# Reading a nanobody interface with the Gin protein

The target is Gin, an inhibitor of the sporulation factor sigma-G in Bacillales. The site combines a hydrophobic helix near the start of the chain with strands and loops that carry several acidic residues.

Target sequence, possibly one domain of the protein: MTSIIDRMISINNYKNKVKWCVICDQGWVEILKEAKSNKLILCCSECESTWEHPNYVHNAEKASSTDELLVEPDDDEIKHWEKYIIER

Starting nanobody (VHH) binder: QVQLVETGGGLVQAGGSLRLSCAASGNIFSDLHLGWYRQAPGKQRELVAAISKSGNTLYADSVQGRFTISRDNAKNAVYLQMNSLTPEDTAVYFCNAELLVYRRGRYILDYWGQGTQVTVSS

Backbone model:
Amino acid sequence: MTSIIDRMISINNYKNKVKWCVICDQGWVEILKEAKSNKLILCCSECESTWEHPNYVHNAEKASSTDELLVEPDDDEIKHWEKYIIER
Amino acid sequence: QVQLVETGGGLVQAGGSLRLSCAASGNIFSDLHLGWYRQAPGKQRELVAAISKSGNTLYADSVQGRFTISRDNAKNAVYLQMNSLTPEDTAVYFCNAELLVYRRGRYILDYWGQGTQVTVSS
Repeated sequence: MTSIIDRMISINNYKNKVKWCVICDQGWVEILKEAKSNKLILCCSECESTWEHPNYVHNAEKASSTDELLVEPDDDEIKHWEKYIIER
Repeated sequence: QVQLVETGGGLVQAGGSLRLSCAASGNIFSDLHLGWYRQAPGKQRELVAAISKSGNTLYADSVQGRFTISRDNAKNAVYLQMNSLTPEDTAVYFCNAELLVYRRGRYILDYWGQGTQVTVSS
């Protein structure tokens, strides 16, 4: 049975990309959101290293990790970080 | 963990209306994609209506124009307004929620209510 998401939502591998990951060199750092807290977070699609702000994603020493579930934020939630997103 | 509880089912005469409600537990409701499914005796469960986290809606052809799905994120609730009911709408109606998670890959967490009976008499 096809899920609601499969019927209604286009799932992209990379959305809201900020920078190619400096940790693993194999994925994109994307803007995501911690589901429970609604806190925005930067997370690599491959190694899942995290950063607290787009300004820090160049800095491997600022990288961390999280056990929280991450979800896609709404466009309104990331409006103040729009300038960091690499379209396409 | 999300728990879903449906209310509002019951017996109604053909041509009548019912409003189903589904209350969700937890603090992630605004991130859920929500839907109503139904299952009549001897039939497969089918999607009736869905509403994405952004508010886009989708309806089964058999209910288009008669049913309206809506959500209230402040109340953690999703609703199904059912108008112009016919006996063919008789079924158990299930609330469904899906969460798209970006953790160790991308996958869907799936939650279901226990269902509420809707019976439409002729």

All structures and binding changes here are computational predictions, unconfirmed by measurement. Numbering runs sequentially along each chain, without an antibody scheme, and CDR1 to CDR3 are the binder's variable loops. Each step is made on the best design so far, called the reference, and compared with it.

## Step 1: Tyr102Val and Leu109Met

In CDR3, Tyr102 lies against target Leu32, Leu70, Val71 and Glu72, hydrogen bonding to Glu72 and pairing backbones with Leu70. Binder Leu109 only grazes target Leu69. Could these replacements weaken the interaction?

Result: Unlikely; they are predicted to strengthen it, and both enter the reference. Val102 keeps the backbone pairing and the contacts with target Leu32 and Val71, while Met109 stays peripheral. Binder Arg106 gains a salt bridge to target Glu72, and binder Leu100 reaches target Ile5. The smaller valine may free Glu72 for the arginine, but neither replacement is tested alone.

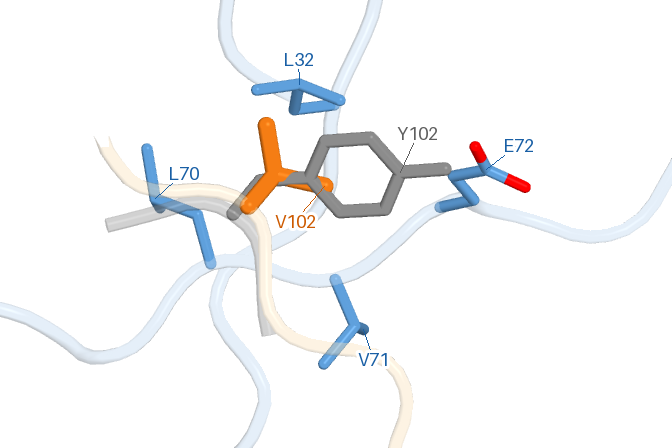
Tyr102Val, with the old side chain gray, the new one orange, and target Leu32, Leu70, Val71 and Glu72 blue. The close-ups each come from a single predicted structure, whose polar contacts are dashed; some don't hold up in repeat predictions, and the text doesn't count them.

## Step 2: Leu100Tyr

Leu100 in CDR3 rests on target Ile5 and Ile11. True or false: the tyrosine variant and the reference bind about equally?

Result: False; predicted binding is worse, so leucine stays. Tyr100 touches both isoleucines and adds target Glu72, but binder Arg106 loses its contact with target Ile11 and its bonds to the Asn12 and Asn13 backbone. The larger ring probably crowds the arginine.

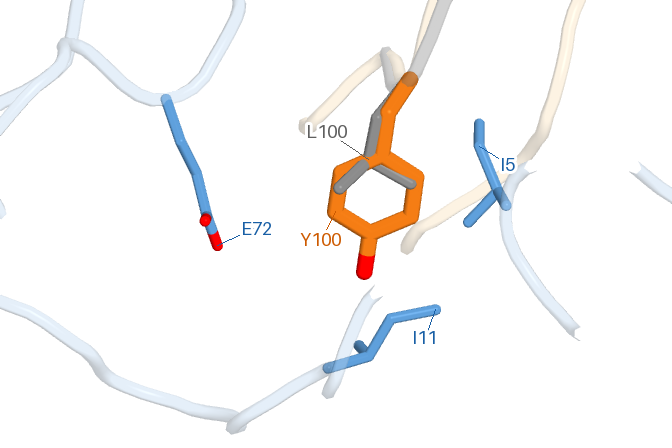
Leu100Tyr beside target Ile5, Ile11 and Glu72.

## Step 3: Asp31Asn

Asp31 in CDR1 forms a salt bridge with target Lys33 and sits near target Glu77. Does asparagine leave binding intact?

Result: Yes, and it improves computed binding, so Asn31 is carried forward. It hydrogen bonds to target Lys33, Asn38 and the backbone of Ala35, although binder Arg106 loses its bond to target Asn13. A neutral amide both donates and accepts hydrogen bonds and avoids repulsion from Glu77, which plausibly outweighs the lost salt bridge.

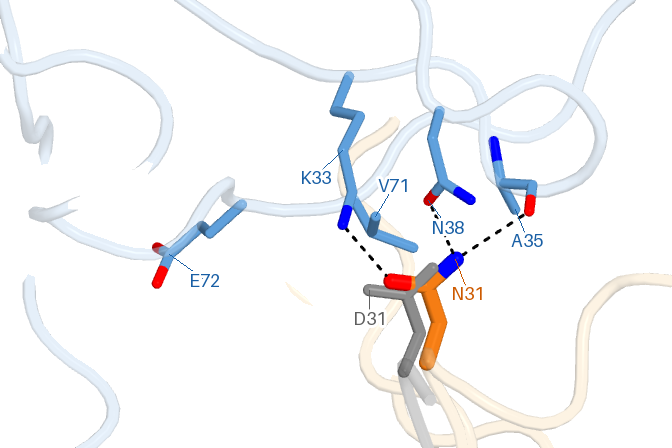
Asp31Asn with target residues including Lys33, Ala35 and Asn38.

## Step 4: Val102Asp

Binder Val102 contacts target Leu32 and Val71 and pairs backbones with Leu70. After this replacement, does binding go down?

Result: Yes, it is predicted to fall, and valine remains. Asp102 keeps the backbone pairing and target Leu32, but loses Val71 and brings a negative charge near target Glu30. Binder Arg106 also loses its salt bridge to Glu30. An acid seems ill suited to a nonpolar patch bordered by glutamates.

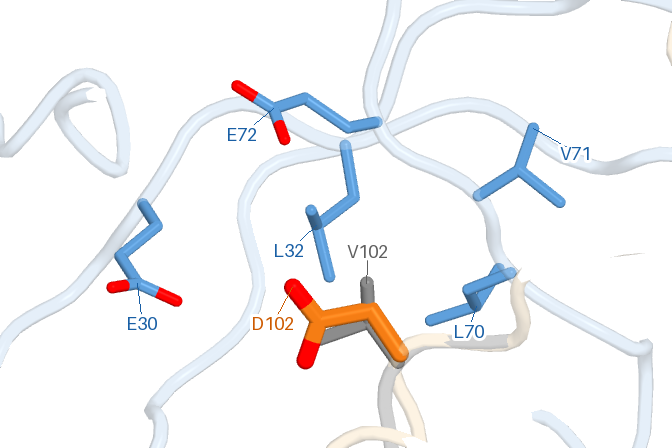
Val102Asp among target Glu30, Leu32, Leu70, Val71 and Glu72.

## Step 5: Leu99Phe

Leu99 in CDR3 leans on target Val71. Is phenylalanine a gain or a loss for binding?

Result: A large predicted loss, so the reference stands. Phe99 touches target Ala35 and Leu69 as well as Val71, while binder Met109 loses its light contact with Leu69. These contacts do not explain so large a drop, though the rigid ring may fit the space poorly.

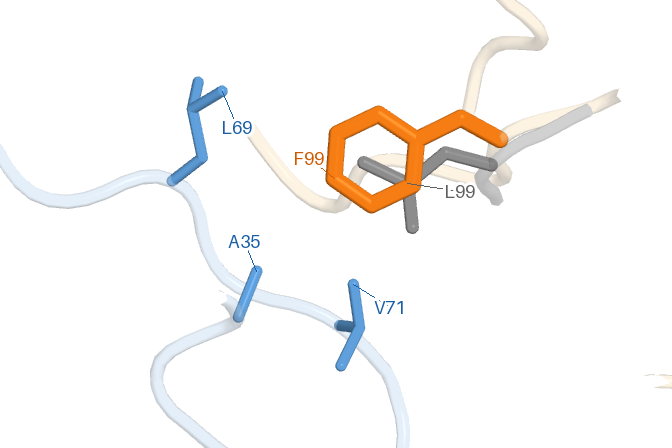
Leu99Phe next to target Ala35, Leu69 and Val71.

## Step 6: Asn56Ala and Arg104Leu

Asn56 in CDR2 brushes target Met8. Arg104 in CDR3 lies against target Glu48 and holds Glu46 through a salt bridge and a bond to its backbone. Could this pair weaken the interaction?

Result: Yes, it is expected to, and neither replacement is kept. Ala56 remains marginal. Leu104 touches target Glu48 and makes a backbone hydrogen bond with it, but both links to Glu46 disappear. Losing a positive charge beside these acids is the likelier cause, though the two effects are not separated.

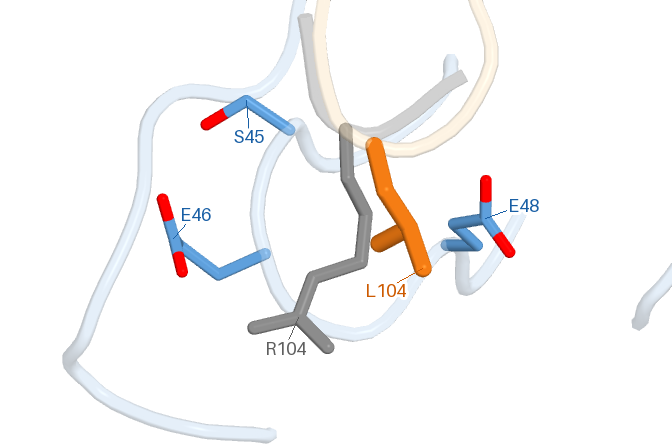
Arg104Leu with target Ser45, Glu46 and Glu48.

## Step 7: Glu98Lys

Glu98 in CDR3 sits against target Ser3, Ile4 and Ile5, hydrogen bonding to the backbone of both isoleucines. True or false: the lysine variant binds about as well as the reference?

Result: False; modelled binding is far worse, and glutamate stays. Lys98 touches only target Ile9. Binder His33 also loses target Ile5, and binder Tyr37 loses target Met1 and Ile4. The first turn of a helix exposes backbone NH groups, which glutamate probably caps here; a lysine side chain cannot accept those bonds.

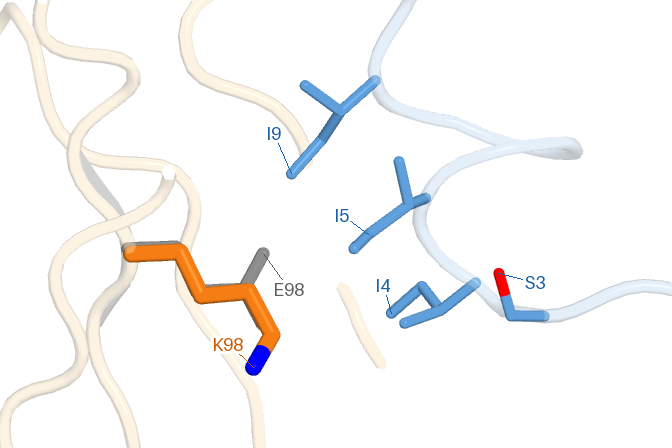
Glu98Lys beside target Ser3, Ile4, Ile5 and Ile9.

## Step 8: Ile108His

Ile108 in CDR3 makes a hydrophobic contact with target Ile5. Does histidine leave binding intact?

Result: No, it impairs predicted binding and is dropped. His108 still touches Ile5, so the contacts offer no clear explanation. A polar ring may simply be a poorer partner for that aliphatic side chain.

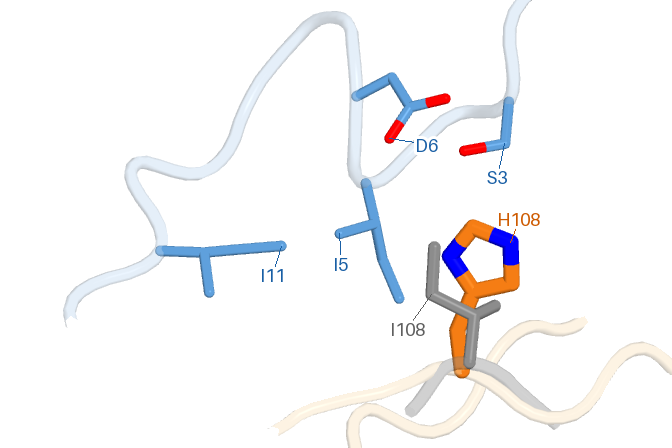
Ile108His near target Ser3, Ile5, Asp6 and Ile11.

## Step 9: His33Tyr

His33 in CDR1 meets target Ile5 and Ile9. With tyrosine here, does binding go down?

Result: No, it is predicted to rise, and Tyr33 joins the reference. The ring covers target Ile4 and Ile5. Binder Leu47 gains target Ile4, binder Ser52 gains target Met8, and binder Arg106 recovers its bond to the target's Asn13 backbone. The larger aromatic side chain may seat the helix more snugly.

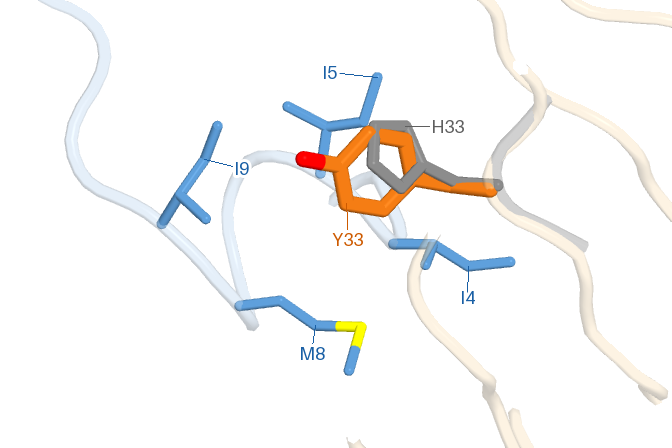
His33Tyr with target Ile4, Ile5, Met8 and Ile9.

## Step 10: Leu100Ile and Met109Tyr

Binder Leu100 spans target Ile5 and Ile11, whereas binder Met109 hardly reaches target Leu69. Is this pair a gain or a loss?

Result: A computed loss, leaving the reference unchanged. Ile100 keeps Ile5 but loses Ile11, Tyr109 stays at the margin, and binder Arg106 slips off target Tyr14. Isoleucine's earlier branching may shorten its reach, although a cost from Tyr109 cannot be excluded.

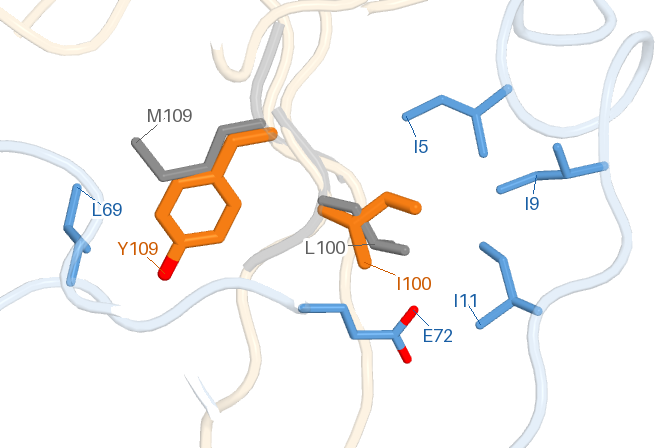
Leu100Ile and Met109Tyr with target residues including Ile5, Ile11 and Leu69.

## Step 11: Arg106Ala

Arg106 in CDR3 runs along target Ile11, Asn13 and Tyr14, bonds to the backbone of Asn12 and Asn13, and forms salt bridges with Glu30 and Glu72. Could alanine weaken the interaction?

Result: Yes, weaker binding is predicted, so arginine is retained. Ala106 manages only a faint contact with target Ile11. A methyl group offers neither charge nor hydrogen bonds, which probably accounts for the loss.

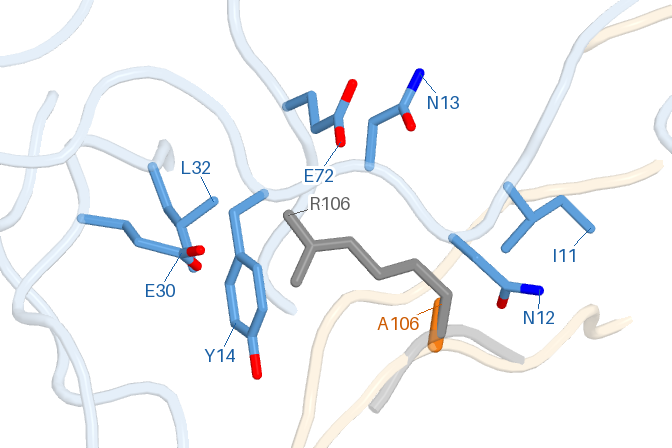
Arg106Ala with target residues including Ile11, Asn12, Asn13, Tyr14, Glu30 and Glu72.

## Step 12: Tyr33Pro

Binder Tyr33 rests on target Ile4 and Ile5. True or false: the proline variant and the reference bind about equally?

Result: False; the variant is predicted to bind far worse and is set aside. It cannot be placed reliably on the target, so its contacts are unknown. Proline removes the aromatic ring and a backbone NH, and may distort the binder at the end of CDR1.

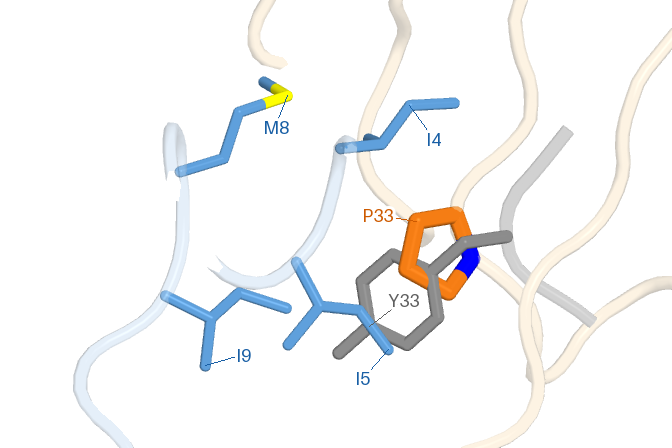
Tyr33Pro with target Ile4, Ile5, Met8 and Ile9.

## Step 13: Asn27His and Asn96His

Asn27 in CDR1 contacts target Lys36, and Asn96 in CDR3 skims target Ile4. Do two histidines leave binding intact?

Result: Yes, predicted binding is essentially untouched, and the reference keeps its asparagines. His27 still meets Lys36 and His96 settles against Ile4, while binder Leu100 loses target Ile5. Either both positions are tolerant or small effects cancel.

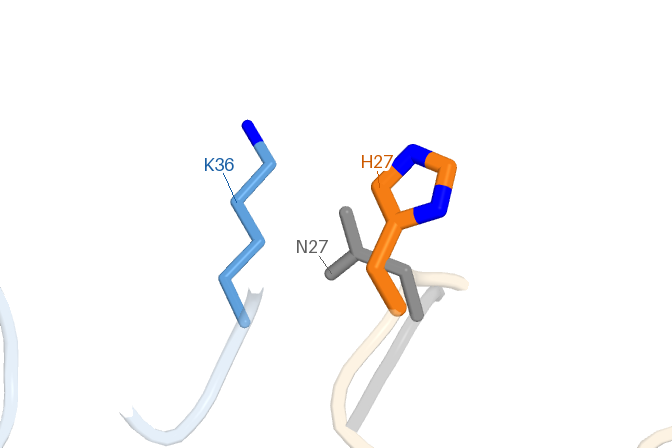
Asn27His beside target Lys36.

## Step 14: Tyr33Ala

Alanine removes the ring through which binder Tyr33 touches target Ile4 and Ile5. Does binding go down?

Result: Yes, modelled binding falls, so tyrosine stays. Ala33 keeps only Ile5, and binder Lys53 now lies near the like-charged target Lys33. This supports the idea that position 33 benefits from enough bulk to cover both isoleucines.

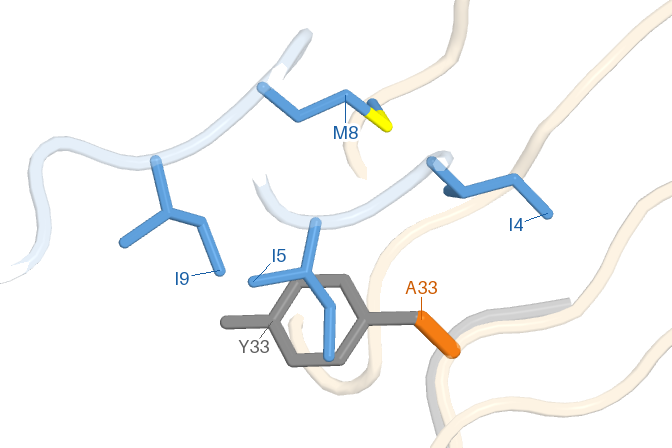
Tyr33Ala facing target Ile4, Ile5, Met8 and Ile9.

## Step 15: Tyr33Gln and Leu100Ser

Binder Tyr33 and Leu100 share target Ile5, with the tyrosine also touching Ile4 and the leucine Ile11. Is this polar pair a gain or a loss?

Result: A large predicted loss, and neither is adopted. Gln33 keeps only Ile5. Ser100 leaves both of its isoleucine partners and merely grazes target Leu70, Val71 and Glu72, while binder Ser52 loses target Met8. Reduced hydrophobic cover is the likely cause, with each replacement's share unknown.

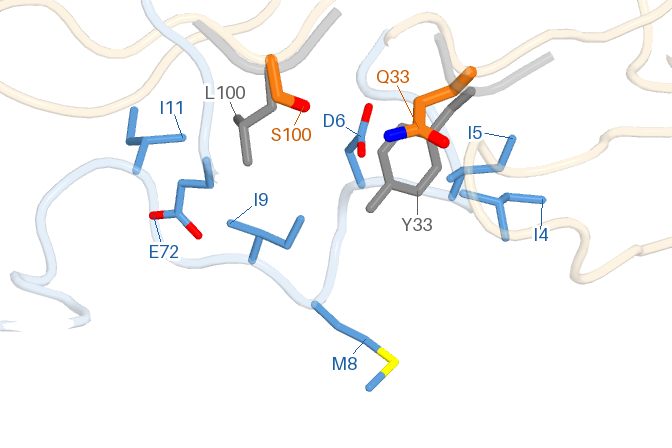
Tyr33Gln and Leu100Ser with target residues including Ile4, Ile5, Met8 and Ile11.

## Step 16: Lys53Glu

Lys53 in CDR2 forms a salt bridge with target Asp74 and bonds to the backbone of Glu72. Could glutamate weaken the interaction?

Result: Yes, it is expected to, and lysine remains. Glu53 makes no lasting contact with the target, presumably because it cannot donate that hydrogen bond and is repelled by the nearby acids.

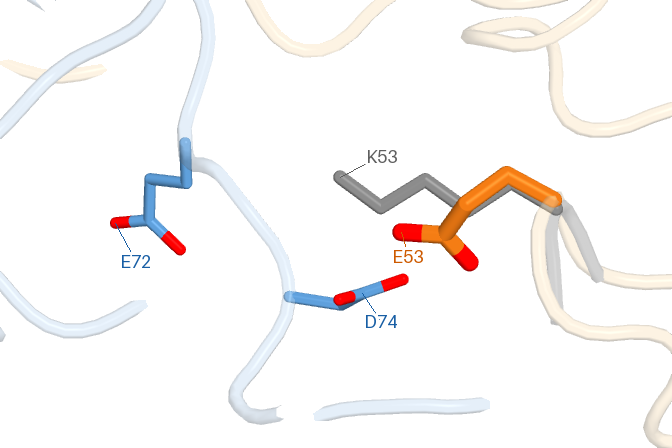
Lys53Glu near target Glu72 and Asp74.

## The final design

The best design is the reference from step 9, carrying Asp31Asn, His33Tyr, Tyr102Val and Leu109Met. It is predicted to bind far better than the starting nanobody, and its interface is modelled with confidence.

Final sequence: QVQLVETGGGLVQAGGSLRLSCAASGNIFSNLYLGWYRQAPGKQRELVAAISKSGNTLYADSVQGRFTISRDNAKNAVYLQMNSLTPEDTAVYFCNAELLVVRRGRYIMDYWGQGTQVTVSS

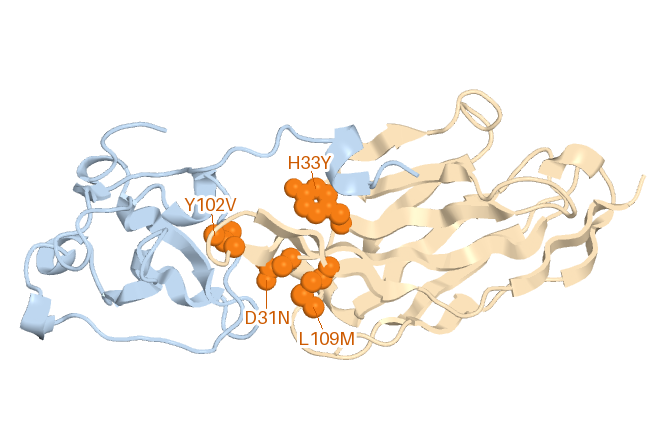
The whole final complex, with the target pale blue, the binder pale orange, and side chains that differ from the start as orange spheres.

## What this target wants from a binder

The predictions favor well-fitted hydrophobic cover for target Ile4, Ile5 and Ile11, supplied by binder Tyr33, Leu100 and Ile108, with binder Glu98 accepting hydrogen bonds at the start of the helix. Around target Val71, they favor aliphatic side chains of modest size, binder Leu99 and Val102.

Facing the target's acidic residues, they favor positive charges at binder Lys53, Arg106 and probably Arg104. At binder position 31, a neutral amide is preferred to an acid.

The binder changes to avoid, on these predictions, are charge reversal at 53 or 98, an acid at 102, aromatic rings at 99 or 100, proline at 33, trimming 33 or 106 to alanine, and polar substitutes for the side chains covering the target's isoleucines. Touching more target residues does not by itself improve predicted binding when shape or charge fits poorly.